The DUF2147 domain-containing protein from Saprospiraceae poses a problem of mixed chemistry. Its binding site, made of strands and adjoining loops, sets hydrophobic isoleucines and valines among charged lysines and glutamates. A partner must cover the former without stranding the latter away from water.

Target: MKYRISLFILLGIFVQSGFSQNAIGIWKNLDDSDGKEKSHIEIYEHNGKLRGKVIKLLPSATITKCDQCTGDKKGKSLVGMDILWDMVKVGNKWENGEILDPKSGKIYSCKIELDGKDKLKVRGFMGVSILGRTQTWYKVK

Starting nanobody: DVQLQASGGGSVQAGGSLRLSCVASQNISNLQALGWYRQVPGSQRERVALIYEDNTFYAGSVEGRFTISRDNAKNSIYLQMNNLKPEDSAVYYCRAYKSGAYWGQGTQVTVSS

Modelled complex:
Amino acid sequence: MKYRISLFILLGIFVQSGFSQNAIGIWKNLDDSDGKEKSHIEIYEHNGKLRGKVIKLLPSATITKCDQCTGDKKGKSLVGMDILWDMVKVGNKWENGEILDPKSGKIYSCKIELDGKDKLKVRGFMGVSILGRTQTWYKVK
Amino acid sequence: DVQLQASGGGSVQAGGSLRLSCVASQNISNLQALGWYRQVPGSQRERVALIYEDNTFYAGSVEGRFTISRDNAKNSIYLQMNNLKPEDSAVYYCRAYKSGAYWGQGTQVTVSS
């Protein structure tokens, strides 16, 4: 990283977003029912879209396999499983993707929005997004 | 701030192997998440491999061919790339996830058919 402040002044009109607000990272997923840390999710890029993979399960997790899933995910281990996919950047948010709930095996439409530097609002919904549910994921430091 | 310097790239025939290295500017023993990305000109960066604590994860296109590892004593991360294919040609970057994402200098890998 360059520390030449003079370039910053000249780029003060810059249209570039000098620091990309980016959902890529390792995030803590909390259980809605008890607030305990359930898993760590890596959000990463694939073909210009975001995907999310379970990379760690914590002892408070109640399942380790997706027994309620269908297709290729049925009965598979959660660690290593992509549970979020096809998220397209739309303005300052990510939309048009889907998220899997491994407990129920249900897949929801998904929207993602950064909340500051260390929080991620993850909204899963069916049909209209206003009836959906929002979780906050916290960045692993 | 962790700065990472990738090296070990080069030109190789399809089916060949290369080992990429990445040396960190700081001690990496306490870093939980270390990875490799690659970028083909005109495309977005793609995650190739991640080591998170004691587990490793790979992009499907490289699974079984690439191995990520770390050596904390040498302050280094490695990517062993076997059975290379022309589609593996890219600039490869290593990444540490502590305190935000820093992209070090990349190393070019070119695989000829």

Every structure and binding outcome here comes from computation, and none has been measured. Residues are numbered sequentially along each chain, not by an antibody scheme. Each design edits the template, the best nanobody so far, and is judged against it. Only improvements are carried forward.

## Design 1: F57L

The binder's Phe57, in CDR2, rests on target Lys53, Ile55, Val79 and Gly80. The predicted verdict on F57L is that it strongly destabilizes binding. No reliable pose emerges. Leucine is still hydrophobic, but probably cannot span these four residues as a flat ring does.

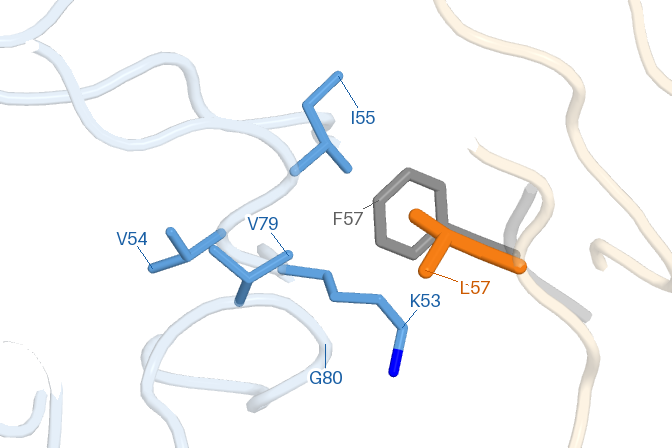
F57L near target Lys53, Ile55, Val79 and Gly80, with the old side chain gray, the new one orange and the target's residues blue. In every panel, a dashed line is a polar contact in that particular model; the text goes by what most predictions agree on, which may be fewer bonds.

## Design 2: Y52F

The binder's Tyr52, also in CDR2, packs against target Ile26, His40, Ile55 and Lys56 and hydrogen-bonds to His40. Under Y52F, the interface is predicted to become much weaker. The nanobody finds no convincing placement. Since only the hydroxyl is removed, its bond to His40 likely helps anchor the loop.

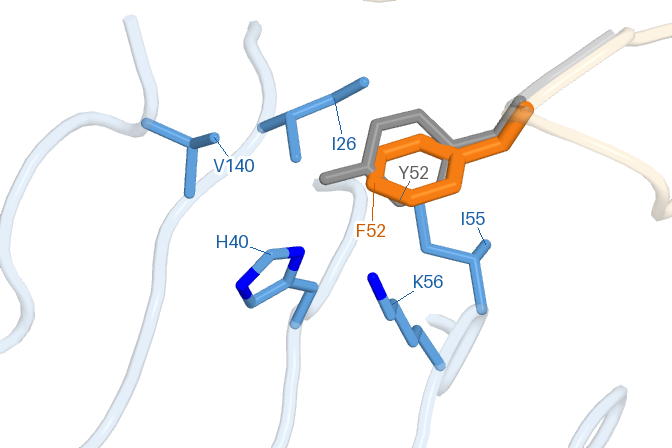
Y52F beside target Ile26, His40, Ile55 and Lys56.

## Design 3: Y52W

Y52W puts a larger ring system in place of the same tyrosine, the partner of target His40. The expected effect on affinity is severely detrimental. The binding mode is uncertain. An indole can donate a hydrogen bond, but presumably not from where the hydroxyl sits.

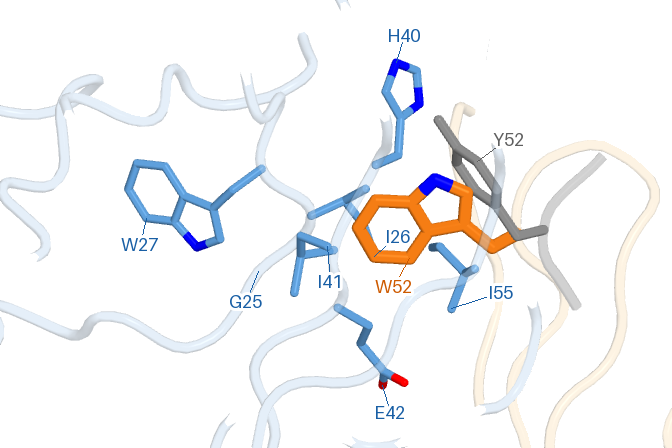
Y52W, laid onto the earlier design's pose, near target Ile26, His40, Glu42 and Ile55.

## Design 4: L34M

The binder's Leu34, in CDR1, has no steady contact with the target. The L34M variant is predicted to lose strength against the template. Methionine makes no lasting contact either, while binder Ala33 leaves target Ile26 and binder Gln44 meets target Glu45. Any effect seems indirect, and these contacts do not explain it.

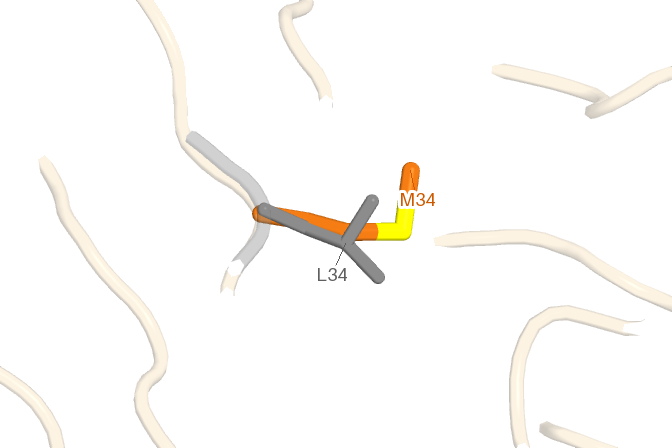
L34M, with no target residue close enough to be drawn.

## Design 5: A33V

The binder's Ala33, in CDR1, sets its methyl group against target Ile26. A33V is computed to be highly destabilizing for binding. No pose can be trusted, but a plausible reading is that the gap beside Ile26 is too narrow for a branched side chain.

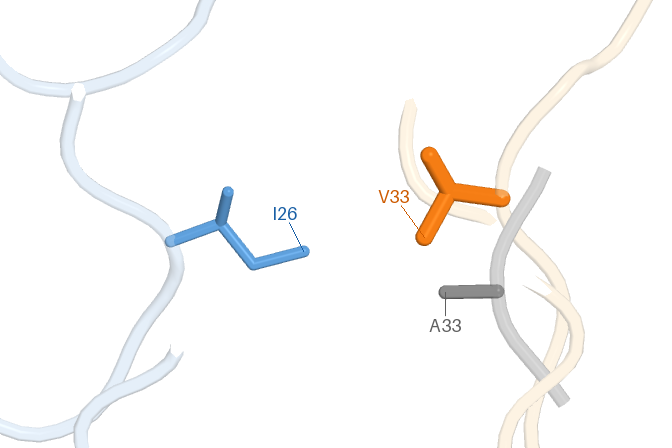
A33V next to target Ile26.

## Design 6: N55I and Y97S

The binder's Asn55, in CDR2, only grazes target Ile55, while its Tyr97, in CDR3, lies on target Gly25 and Ile26. Under N55I and Y97S together, the modelled interface becomes far weaker. The complex has no dependable arrangement. Losing the ring over Gly25 could be costly, but the two edits cannot be judged separately.

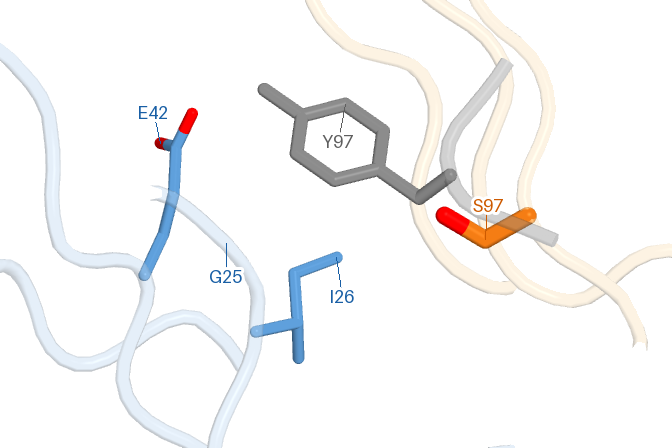
Y97S near target Gly25, Ile26 and Glu42.

## Design 7: S99G and G100D

Neither Ser99 nor Gly100, in the binder's CDR3, touches the target consistently. The predicted effect of S99G with G100D on affinity is beneficial, and this design becomes the template. Asp100 forms a salt bridge with target Lys139, and Gly99 brushes Lys139 and Val140, although binder Ala33 loses target Ile26. The charge pair may help, as may glycine's flexibility, but neither edit is tested alone.

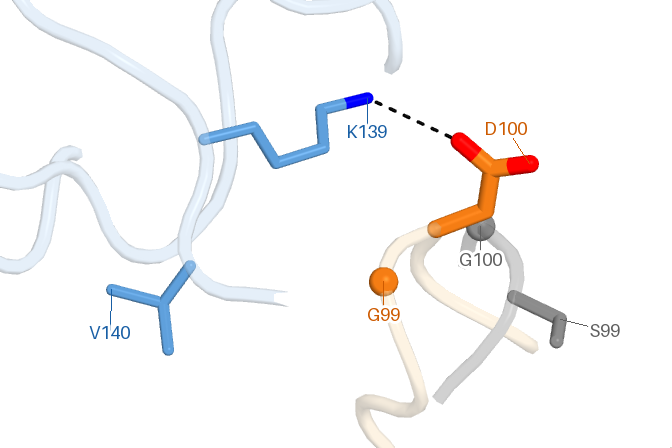
S99G and G100D by target Lys139 and Val140, with the old binder laid onto the new pose.

## Design 8: F57Y

F57Y adds a hydroxyl to the binder ring that covers target Lys53, Ile55, Val79 and Gly80. The interaction is expected to be weaker than the template's. Tyr57 keeps all four neighbours and hydrogen-bonds to the backbone of target Ile55, and binder Tyr97 gains a bond to target Glu42. The contacts alone would suggest a gain; perhaps the new bond does not repay taking the hydroxyl out of water.

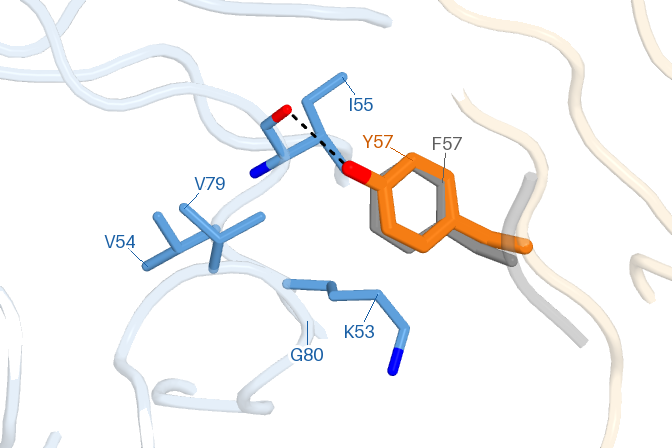
F57Y among target Lys53, Ile55, Val79 and Gly80.

## Design 9: Q32L

The binder's Gln32, in CDR1, packs on target Val140 and hydrogen-bonds to the backbone of Val140 and Lys141. Q32L is predicted to stabilize binding and joins the template. Leucine gives up the hydrogen bonds but touches both Ile26 and Val140 on the target. Covering these hydrophobic side chains is probably worth more than polar bonds that water can replace.

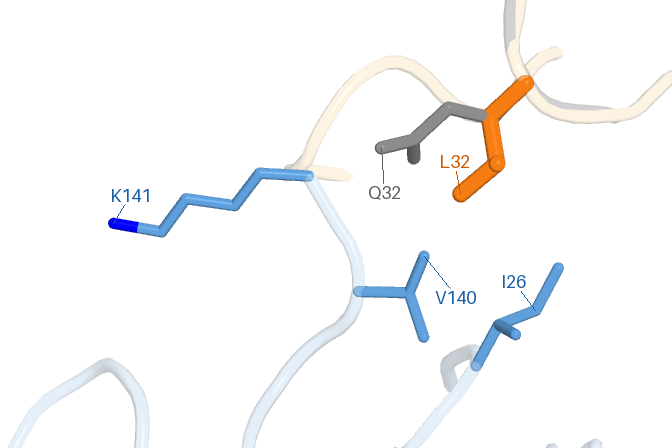
Q32L with target Ile26, Val140 and Lys141.

## Design 10: A101V

The binder's Ala101, in CDR3, makes no lasting target contact. Under A101V, the interface is expected to weaken. Valine also finds no steady partner. Binder Tyr97 gains hydrogen bonds to the backbone of target Ile26 and Val140, but three binder contacts disappear: Leu32 with target Ile26, Asp100 with target Lys139, and Arg47's backbone bond to target Glu45. The branched residue may disturb how the loop sits.

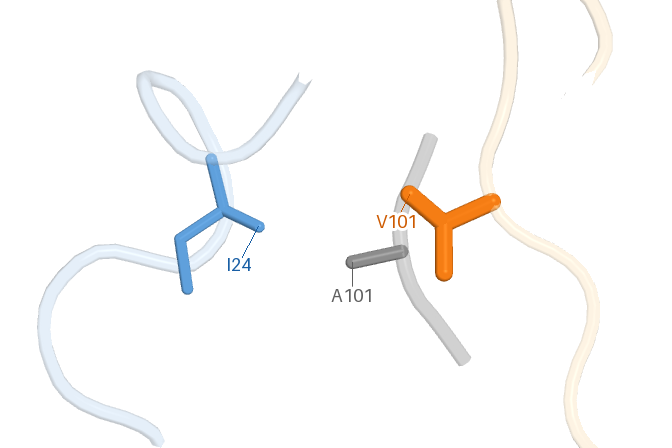
A101V near target Ile24.

## Design 11: Y52Q

In the template, binder Tyr52 packs on target Ile26, Ile55 and Lys56 and still bonds to His40. The computed effect of Y52Q on affinity is heavily detrimental. The nanobody adopts a different pose, with Gln52 against target Ile107 and hydrogen-bonded to Thr70 and the Gly105 backbone. A polar group without the ring apparently cannot hold the original site.

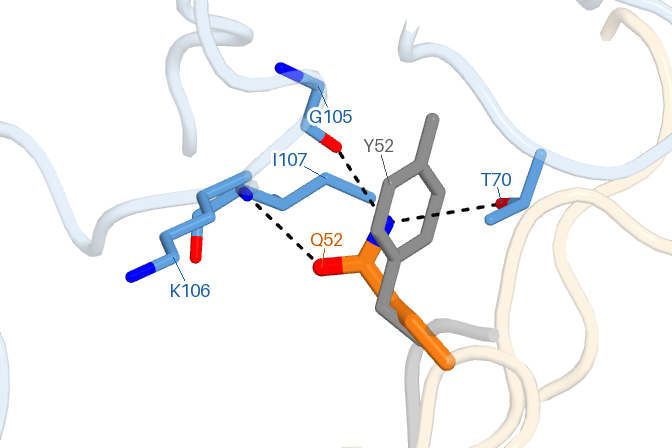
Y52Q near target Thr70, Gly105 and Ile107, with the old binder laid onto the new pose.

## Design 12: R95Y

The binder's Arg95, at the start of CDR3, makes only glancing contact with target Ile24. The R95Y variant gains predicted strength over the template and replaces it. Tyr95 packs on Ile24, likely a better match for a ring than for a charge. The pose also shifts, which may contribute: binder Leu32 trades target Ile26 for Lys141, binder Ala33 regains Ile26, and binder Arg45 forms a salt bridge with target Glu45.

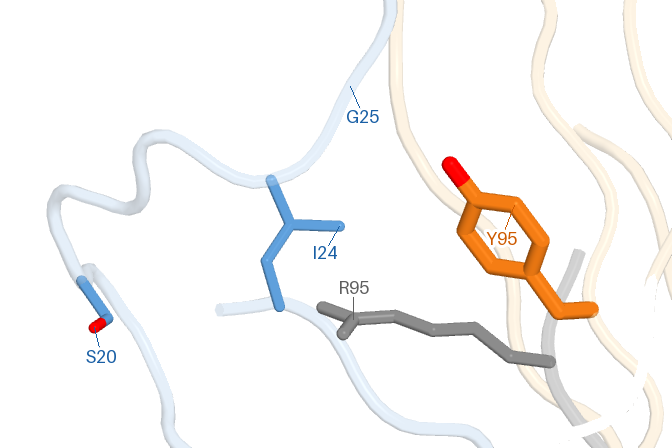
R95Y beside target Ser20, Ile24 and Gly25.

## Design 13: A101V with Tyr95 present

In the shifted pose, binder Ala101 just reaches target Lys2. Here the modelled verdict on A101V is neutral for binding, and alanine stays. Val101 packs on target Ile24 while binder Tyr95 leaves it and bonds to target Glu42. Binder Tyr37 bonds to the target Glu45 backbone, but the Ala33 contact and Asp100 salt bridge are lost. Gains and losses seem to cancel, so an edit's effect can depend on its surroundings.

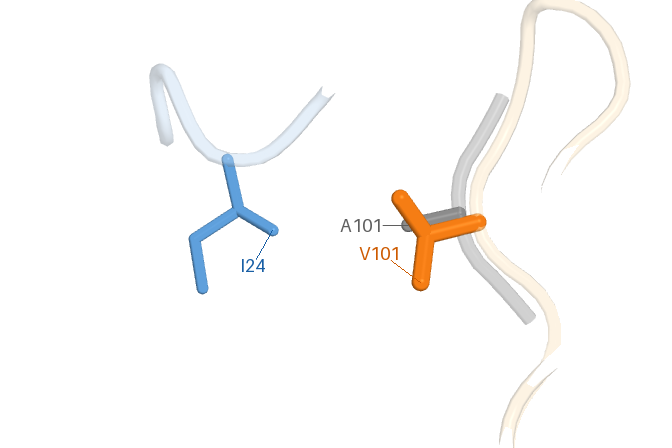
A101V alongside target Ile24.

## Design 14: Y52W with Tyr95 present

Binder Tyr52 retains its bond to target His40 and its packing on Ile26, Ile55 and Lys56. Under Y52W, this interface is predicted to become much weaker. Trp52 touches target Ile26, His40, Ile55 and Val140, but lacks the hydrogen bond and the Lys56 contact, and binder Ala33 loses Ile26. All three replacements at this position suggest a need for both tyrosine's ring and its hydroxyl.

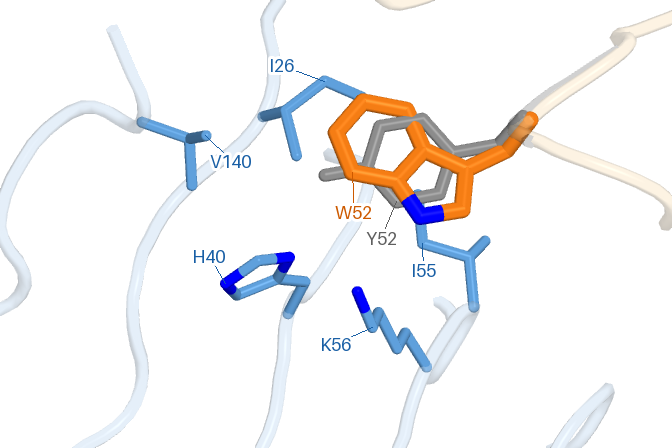
Y52W amid target Ile26, His40, Ile55, Lys56 and Val140.

## Design 15: Y97F

The binder's Tyr97 lies on target Gly25 and Ile26 and now hydrogen-bonds to the backbone of Ile26 and Val140. No appreciable effect on affinity is expected from Y97F, so tyrosine remains. Phe97 loses the bonds, keeps the packing and also reaches target Lys139. Unlike at binder position 52, the ring appears sufficient.

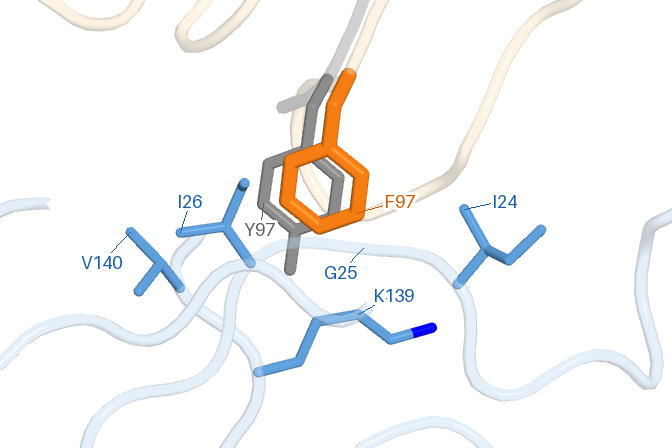
Y97F near target Gly25, Ile26, Lys139 and Val140.

## Design 16: L50P

The binder's Leu50, in CDR2, packs against target Glu42 and Ile55. The L50P variant is predicted to lose much of the template's strength. Proline has no steady contact, and the pose shifts, parting binder Leu32, Ala33 and Arg45 from target Lys141, Ile26 and Glu45 respectively. Proline probably lacks leucine's reach and, having no backbone NH, may distort the strand.

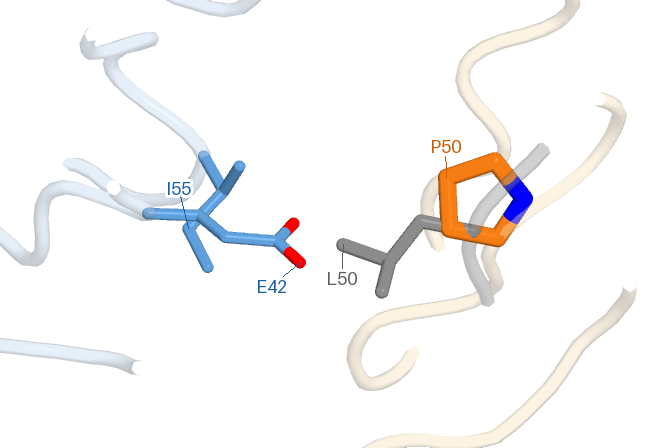
L50P by target Glu42 and Ile55.

## What the site asks of a binder

The best nanobody overall is design 12, carrying Q32L, R95Y, S99G and G100D. It is predicted to bind far better than the start, with a confidently modelled interface.

Final nanobody: DVQLQASGGGSVQAGGSLRLSCVASQNISNLLALGWYRQVPGSQRERVALIYEDNTFYAGSVEGRFTISRDNAKNSIYLQMNNLKPEDSAVYYCYAYKGDAYWGQGTQVTVSS

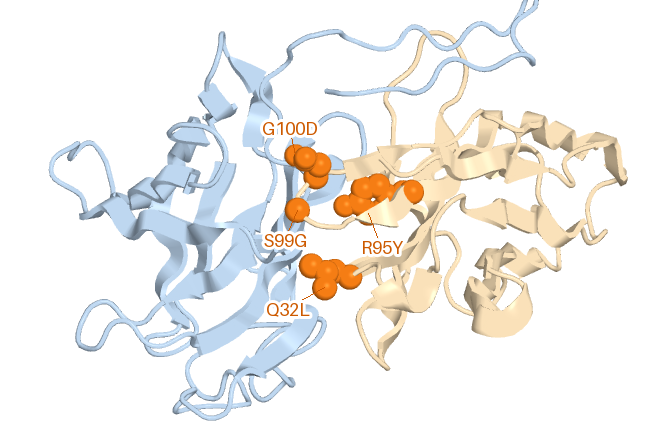
The final complex, with the target pale blue, the binder pale orange and side chains that differ from the start as orange spheres.

The predictions favor a precisely fitted CDR2: binder Tyr52 bonded to target His40, with Leu50 and Phe57 covering target Ile55. Around target Ile24, Gly25, Ile26 and Val140, they favor hydrophobic cover from binder Leu32, a small Ala33, Tyr95 and either tyrosine or phenylalanine at 97.

Complementary charges complete the modelled interface. Binder Arg45, Arg47, Glu53 and Asp100 pair with target Glu45, Glu42, Lys56 and Lys139 respectively, although none is tested alone and Asp100 is favored only together with Gly99.

The predictions argue against replacing binder Tyr52 or Phe57, even with close relatives, and against valine at 33, methionine at 34 or proline at 50. Valine at 101 is neutral at best. Extra hydrogen bonds do not reliably raise predicted affinity here; fit and placement appear to matter more.